# Substitutions in a minibinder against ribonuclease VapC9

Target, the archaeal ribonuclease VapC9: MKVLLDTNALMVPGQFGVDLFEGLEELGFREFLVPRPVLRELAALVSLAESRRDRTAARIGLALADRCEILEASGEADDAILNLALESGASVFTNDKELKKKLSTRGVTVIHLRQRRRLEIANRKEF

Starting design, a 63-residue minibinder: QREAVKLFLKLLELDPDPSEEEVEDYMRIIYNIYFGRGGGASSEEEKEFLRIMRKYYDEYKKQ

Predicted structure:
Amino acid sequence: MKVLLDTNALMVPGQFGVDLFEGLEELGFREFLVPRPVLRELAALVSLAESRRDRTAARIGLALADRCEILEASGEADDAILNLALESGASVFTNDKELKKKLSTRGVTVIHLRQRRRLEIANRKEF
Amino acid sequence: QREAVKLFLKLLELDPDPSEEEVEDYMRIIYNIYFGRGGGASSEEEKEFLRIMRKYYDEYKKQ
């Protein structure tokens, strides 16, 4: 199974001390995808985030992207995530409430972090 | 442990001259990612992890 990671997802390990890839692998995801605009946002946060904690989390996110397949995309990160999910059938890991709503409306499977520790599918499909 | 060393070395590629405070932050965060808190005694396990990671950092600096 494929999963797209947004900017906030890649900051989760540094912010919360969570092994994101182990958690995703436990859910059955083996392919980790990152759109180029997400990497641009992380690179900007390394310099521009107000807190040192968030700058460090962004650096960790960039380092972890080395384990991911980088997908070329145009435009802003949220738009790239939505378009690539629709094109590829990939799921999306995000904690962004607005992005979760957009994805759920379009029938995209969403994974999120609960209670700062647990990954789970946020929008279970009815059988 | 292997993923912890890989992440640390990649961080050093991205930030090759970190302050000592930054190095310690990386090591502590990496510990939390891969080993996490199990209970009240994790301080001793963390100290041993930091000692081991310091050895890797010292070897990295020789190059």
């Amino acid at each position: 199974m494929k999963v797209l990671l947004d900017t906030n997802a890649l900051m989760v390990p540094g912010q919360f001390g969570v092994d994101l890839f182990e958690g995703l692998e436990e859910l059955g995801f083996r392919e980790f995808l990152v759109p180029r605009p997400v990497l641009r946002e992380l690179a900007a946060l390394v310099s521009l985030a107000e807190s040192r904690r968030d700058r460090t989390a962004a650096r960790i996110g960039l380092a972890l992207a080395d384990r991911c397949e980088i997908l070329e995309a145009s435009g802003e990160a949220d738009d790239a995530i939505l378009n690539l999910a629709l094109e590829s059938g990939a799921s999306v890991f995000t904690n962004d409430k607005e992005l979760k709503k957009k994805l759920s409306t379009r029938g995209v499977t969403v994974i999120h972090l609960r209670q700062r520790r647990r990954l789970e599918i946020a929008n279970r499909k009815e059988f | 442990q292997r993923e912890a060393v890989k992440l640390f070395l990649k961080l050093l590629e991205l930030d090759p001259d970190p302050s000592e405070e930054e190095v310690e932050d990386y090591m502590r965060i990496i510990y939390n990612i891969y080993f996490g808190r199990g209970g009240g005694a994790s301080s001793e396990e963390e100290k041993e992890f930091l000692r081991i990671m310091r050895k890797y950092y010292d070897e990295y600096k020789k190059q």

The site centered on a helical stretch of the target where Ile60, Leu62, Ala63 and Leu64 formed a nonpolar surface, bordered by Thr56, Arg59, Asp66 and Arg67. Beside it lay target Pro13 and Gly14 and a loop from Gly17 to Asp19. Helix 1 of the binder rested on the helical stretch, while helix 2 reached from target Arg52 to the loop.

All structures and outcomes here are predictions, with no experimental measurements behind them. Each mutant was made from, and compared with, the best design up to that point, called the template.

## Helix 2 and the flanking charges

The mutant carrying D15Q, I29F and I33W showed a large predicted loss of affinity. In the template, binder Ile29 lay against target Gly14 and Ile60, Ile33 against target Pro13, Gly17 and Asp19, and the loop residue Asp15 against target Arg59. The mutant could not be placed reliably on the target. Aromatic rings may have been too bulky for helix 2 to sit close to the glycines, but their effect was not separated from that of D15Q.

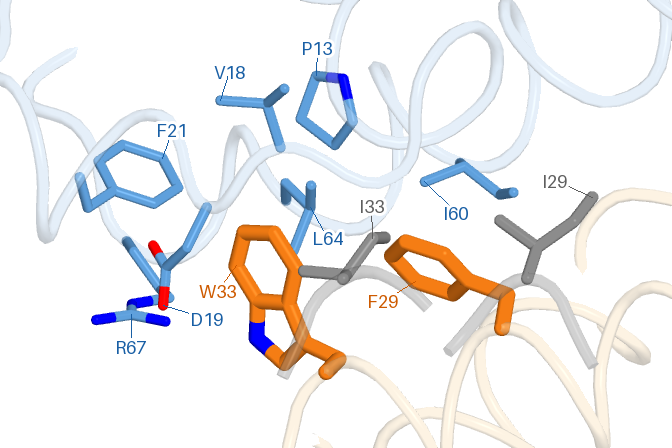
I33W and I29F near target Pro13, Val18, Asp19 and Ile60, with old side chains in gray, new ones in orange and target residues in blue. Dashes in these pictures mark polar contacts in a single prediction; the text follows the consensus of the predictions, so the two can differ.

With E3K, K10R and I29P, predicted affinity decreased. On helix 1, Lys3 gave up the salt bridge from Glu3 to target Arg67 and only grazed target Asp19, whereas Arg10 preserved the bridge to target Asp66. Binder Pro29 still met target Ile60 but no longer Gly14. Proline lacks the backbone hydrogen-bond donor that a helix uses, so distortion of helix 2 was a plausible contributor.

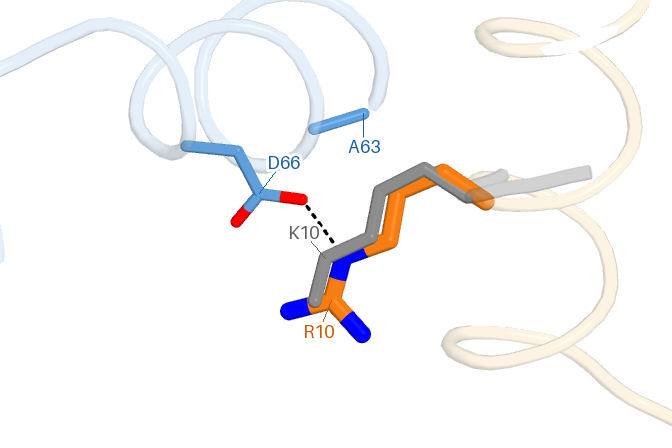
K10R beside target Ala63 and Asp66.

Predicted affinity was lower for the pair E21N and I33L. Neutral Asn21 on helix 2 could not maintain the salt bridge to target Arg52. Binder Leu33 stayed on target Pro13 and Gly17 but exchanged Asp19 for Val18. Binder Tyr34 also left target Asp19 and Glu3 lost its bridge, while binder Arg37 paired with target Glu22. These scattered changes suggested a shift in how the binder sat, perhaps because leucine branches differently from isoleucine.

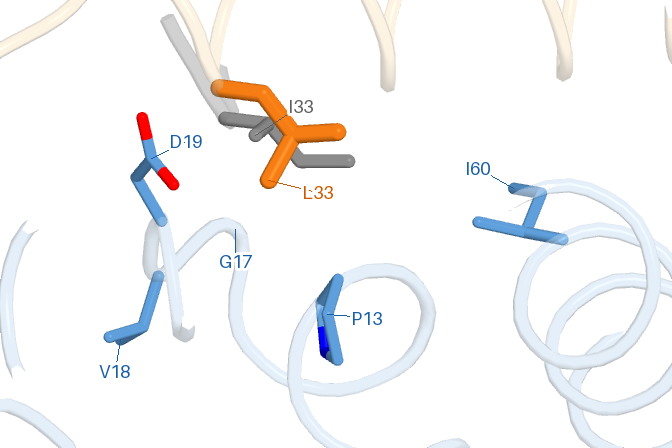
I33L among target Pro13, Gly17, Val18 and Asp19.

The helix 2 substitutions I29V, N32D and Y34R left predicted affinity about the same, and the starting design remained the template. The smaller Val29 retained contact with target Gly14 and Ile60, and Asp32 settled against target Gly17, which Asn32 had only brushed. Arg34 found no lasting partner in place of target Asp19. The tyrosine's contact therefore seemed dispensable, unless the new one at position 32 compensated for it.

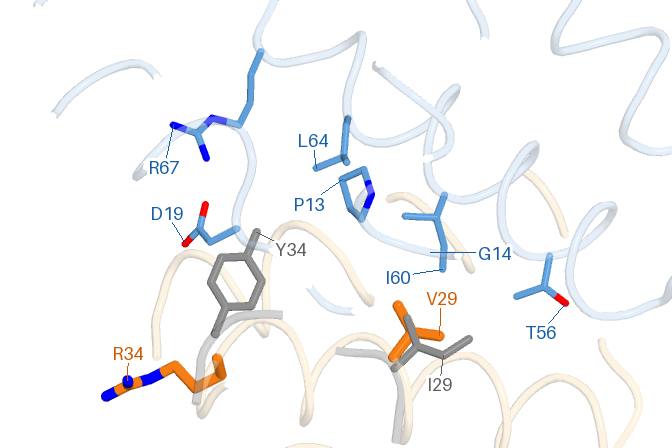
I29V and Y34R with target Gly14, Asp19 and Ile60.

## Helix 1 and the adjoining loop

Combining K10V, L11M and E22D gave a predicted loss. Binder Val10 still touched target Ala63 but had neither the reach nor the charge to pair with Asp66. Binder Met11 kept the leucine's contacts with target Arg59 and Ile60 but not Ala63, and the shorter acid at binder position 22 switched its salt bridge from target Arg59 to Arg52. A looser fit along helix 1 was a reasonable explanation.

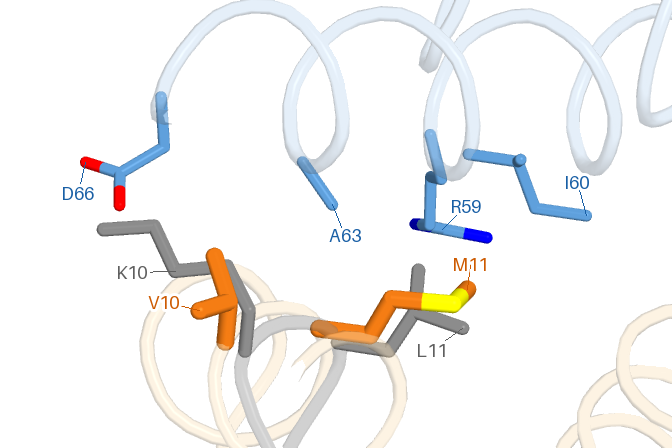
L11M and K10V facing target Arg59, Ile60, Ala63 and Asp66.

When L7Q was paired with E22Q, predicted affinity decreased sharply. Binder Leu7 had covered target Leu64, and binder Glu22 had formed a salt bridge with target Arg59. No dependable bound structure emerged for the mutant. A polar amide is a poor partner for leucine, which may have mattered, although the charge was removed at the same time.

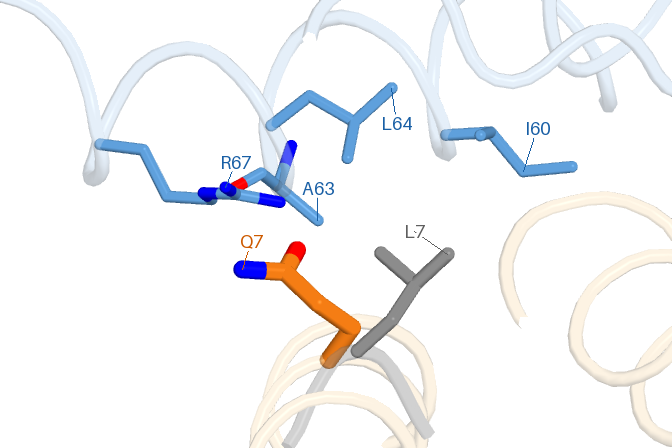
L7Q near target Ile60, Ala63, Leu64 and Arg67.

K10R with D15Y produced a predicted gain, and this mutant became the template. Like the lysine before it, Arg10 lay against target Ala63 and bridged to Asp66. In the loop after helix 1, Tyr15 kept the aspartate's contact with target Arg59 and also reached Val46, although binder Leu14 slipped off target Leu62. An aromatic ring can lie along an arginine side chain while covering a nearby valine, which made D15Y the likelier source of the gain, though it was not tested alone.

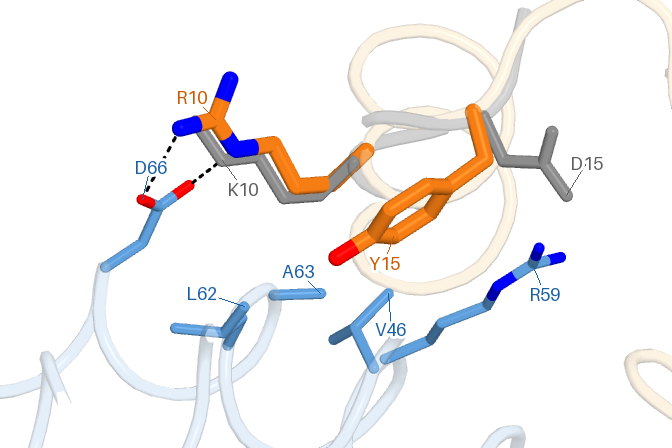
K10R and D15Y with target Val46, Arg59, Ala63 and Asp66.

## Around target Arg59 and Gly17

On the new template, Y26N, I33L and R37D led to much lower predicted affinity. Tyr26 on helix 2 had rested on target Thr56 and hydrogen-bonded to Arg59, but the short Asn26 scarcely reached the threonine. Binder Leu33 traded target Gly17 for Val18, and binder Tyr34 again left target Asp19. In the following loop, Asp37 lost the arginine's faint contact with target Arg117. Both the missing ring and the altered fit at position 33 could have contributed.

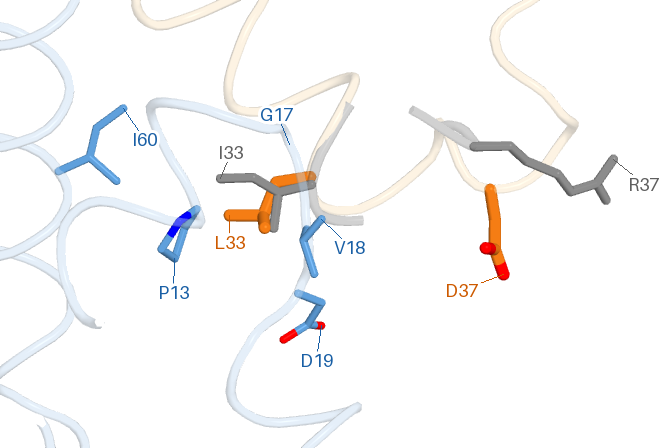
I33L and R37D, shown with target Pro13, Gly17, Val18 and Asp19.

With E3K, Y15F and P18T, predicted affinity increased, and all three were carried into the template. Phe15 held the same target residues as the tyrosine, Val46 and Arg59, suggesting that the hydroxyl was unnecessary. In the same loop, Thr18 just reached target Arg59, where proline had made no stable contact. However, Lys3 replaced a salt bridge with a like charge near target Arg67, binder Glu22 lost its bridge to target Arg59, and binder Glu21 no longer lay against target Arg52. The contacts did not explain the gain.

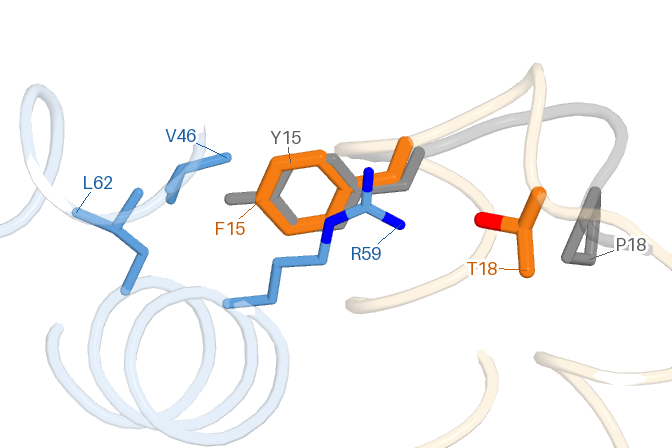
Y15F and P18T near target Val46, Arg59 and Leu62.

L14V together with I33Y caused a large predicted loss. In the template, Leu14 on helix 1 contacted target Leu62 and Ala63, and Ile33 fitted against target Pro13, Gly17 and Asp19. The mutant's position on the target was too uncertain to assign contacts. Valine is shorter than leucine and less favorable in a helix, while tyrosine may have crowded the target loop.

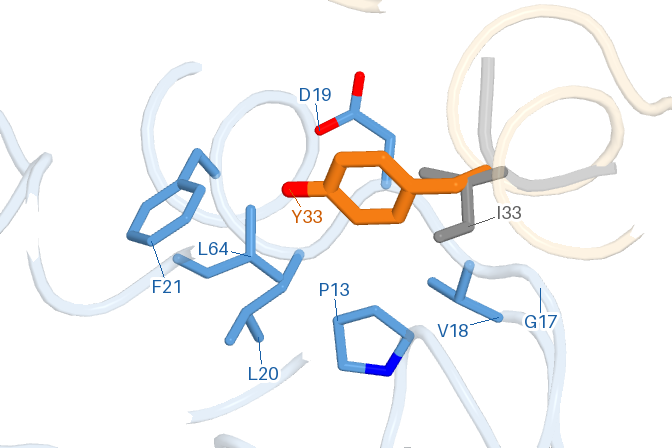
I33Y among target Pro13, Gly17, Val18 and Asp19.

## The outer surface and the interface rim

K6A and E48A made no appreciable difference to predicted affinity and were not kept. These binder positions, on helices 1 and 3, had no persistent contact with the target before or after substitution.

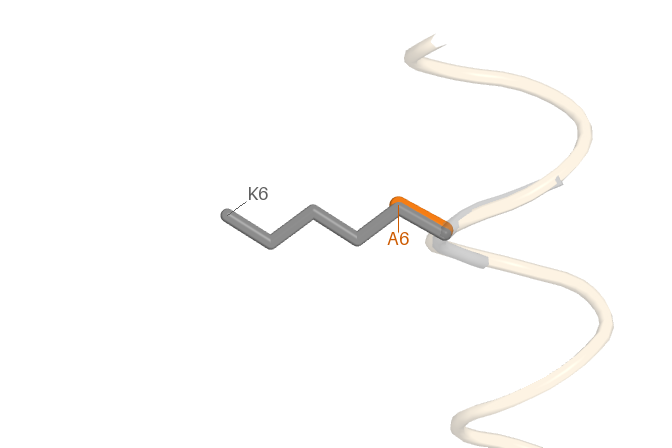
K6A, with no target residue near enough to be drawn.

For I29V with N32V, predicted affinity was essentially unchanged, and the template was retained. Val29 again reproduced the isoleucine's contacts with target Gly14 and Ile60, and Val32 closed onto target Gly17. Salt bridges appeared from binder Lys3 to target Asp19 and from binder Glu22 to target Arg55, and Phe15 reached target Leu62. These added contacts brought no evident benefit.

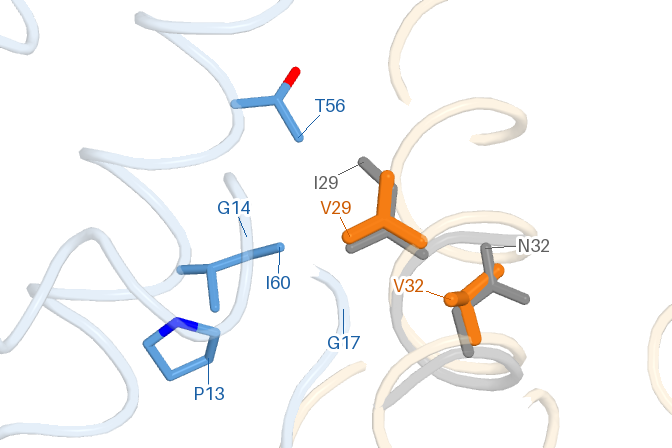
I29V and N32V beside target Gly14, Gly17 and Ile60.

The mutant with K6A, S19T and K55E showed neither a predicted gain nor a loss and was set aside. None of these binder positions, in helix 1, the following loop and helix 3, engaged the target with either side chain. Binder Glu21 and Glu22 recovered their contacts with target Arg52 and Arg59, which suggested that those pairings counted for little.

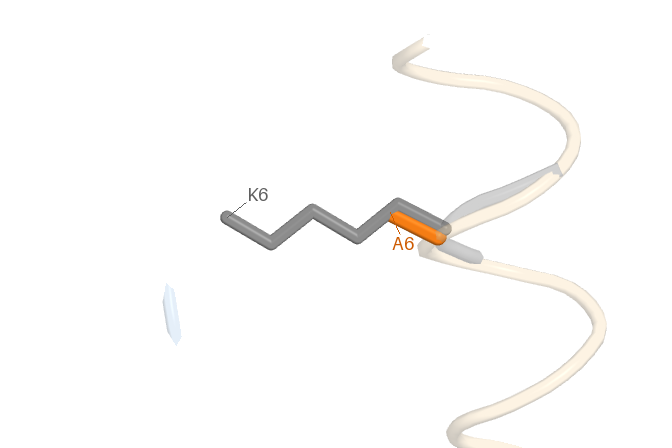
K6A on the binder, with no target residue within drawing distance.

## The face along target Thr56 to Asp66

R10H and L14H together lowered predicted affinity. Binder His10 formed hydrogen bonds to target Asp66 and the backbone of Ala63, but the salt bridge was gone. Binder His14 only skimmed target Leu62, Ala63 and Asp66. Among other shifts, binder Leu7 left target Ala63 and Phe15 moved from target Val46 to Leu62. Histidine, being polar and mostly uncharged, probably replaced neither the arginine's charge nor the leucine's nonpolar surface.

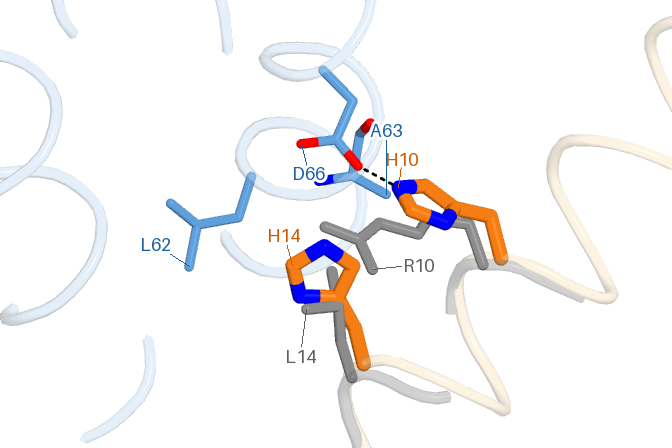
R10H and L14H facing target Leu62, Ala63 and Asp66.

Predicted affinity held roughly level with T18A and Y26F, so neither was adopted. Ala18 lost the threonine's marginal contact with target Arg59. Phe26 could not hydrogen-bond to that arginine but lay against it and stayed on target Thr56. Set beside the mutant containing Y26N, this suggested that the ring mattered more than the hydroxyl.

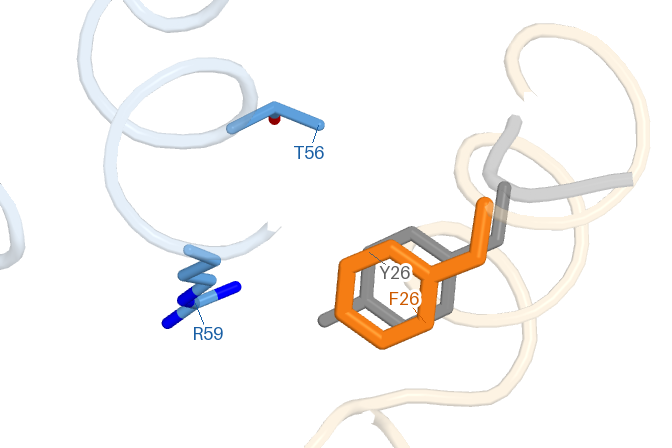
Y26F next to target Thr56 and Arg59.

F15Q with Y34N brought a steep decrease in predicted affinity. Gln15 touched and hydrogen-bonded to target Arg59 but no longer reached Val46, and binder Tyr26 lost its own hydrogen bond to that arginine. Asn34 lost the contact with target Asp19. Because an earlier mutant had tolerated the removal of Tyr34, the missing ring at position 15 was the more probable cause.

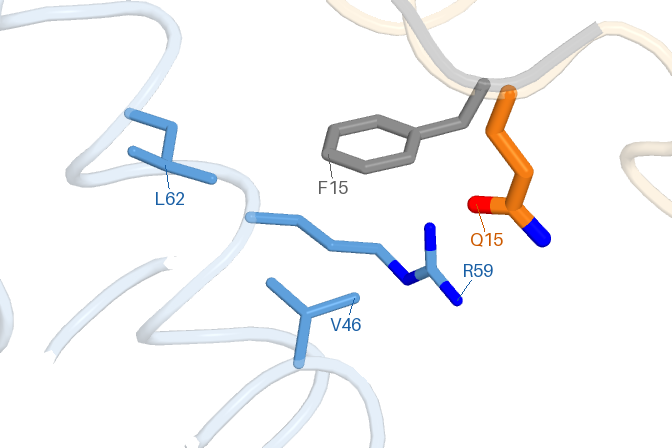
F15Q near target Val46, Arg59 and Leu62.

Y26F, I29E and G38S gave a predicted affinity comparable to that of the template, which stayed in place. Phe26 again lay against target Thr56 and Arg59, and binder loop position 38 remained free of the target. Glu29 kept target Ile60 but lost Gly14, while binder Lys3 left target Arg67 to pair with Asp19. The methylene groups of glutamate may have supplied enough packing, or the shifts elsewhere may have offset a cost.

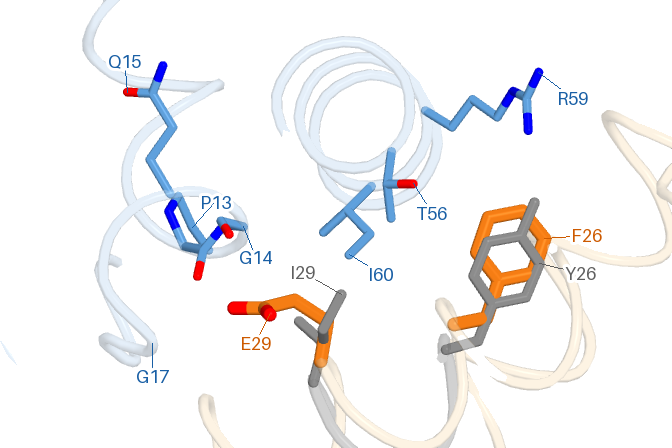
I29E and Y26F with target Gly14, Thr56, Arg59 and Ile60.

## The interface as a whole

The best design carried E3K, K10R, D15F and P18T, and its predicted affinity was much higher than that of the starting design. Its interface was modelled with confidence.

Final sequence: QRKAVKLFLRLLELFPDTSEEEVEDYMRIIYNIYFGRGGGASSEEEKEFLRIMRKYYDEYKKQ

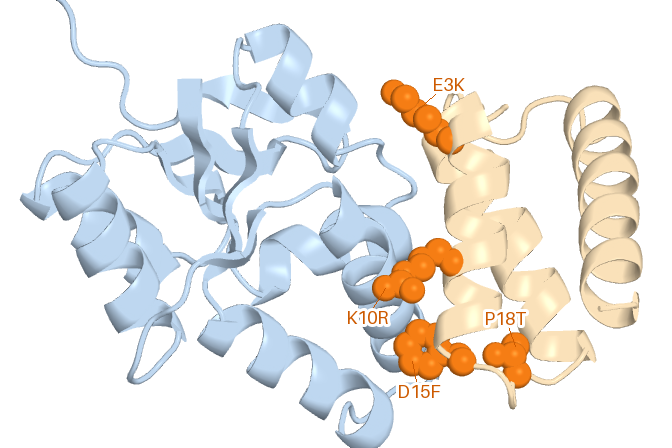
The final complex, with the target in pale blue, the binder in pale orange and the side chains that differ from the start as orange spheres.

Because substitutions came in groups, the preferences of individual positions remain inferences. On binder helix 1, the predictions favored leucines at 7, 11 and 14 over the target surface from Arg59 to Leu64, and a long, positive side chain at 10 for target Asp66. They favored aromatic rings on either side of target Arg59, with binder position 15 reaching target Val46 and position 26 resting on target Thr56. Phenylalanine or tyrosine served at both. At binder position 33 they favored isoleucine against target Pro13, Gly17 and Asp19, since every mutant with leucine or an aromatic residue there showed a predicted loss.

The predictions weighed against polar replacements at binder positions 7, 14, 15 and 26, loss of the charge at 10, and proline within helix 2. Binder position 29 accepted valine or glutamate, positions 32 and 34 allowed some variation, and substitutions away from the interface made little difference. Overall, they favored well-fitted nonpolar and aromatic contacts over additional salt bridges at the rim.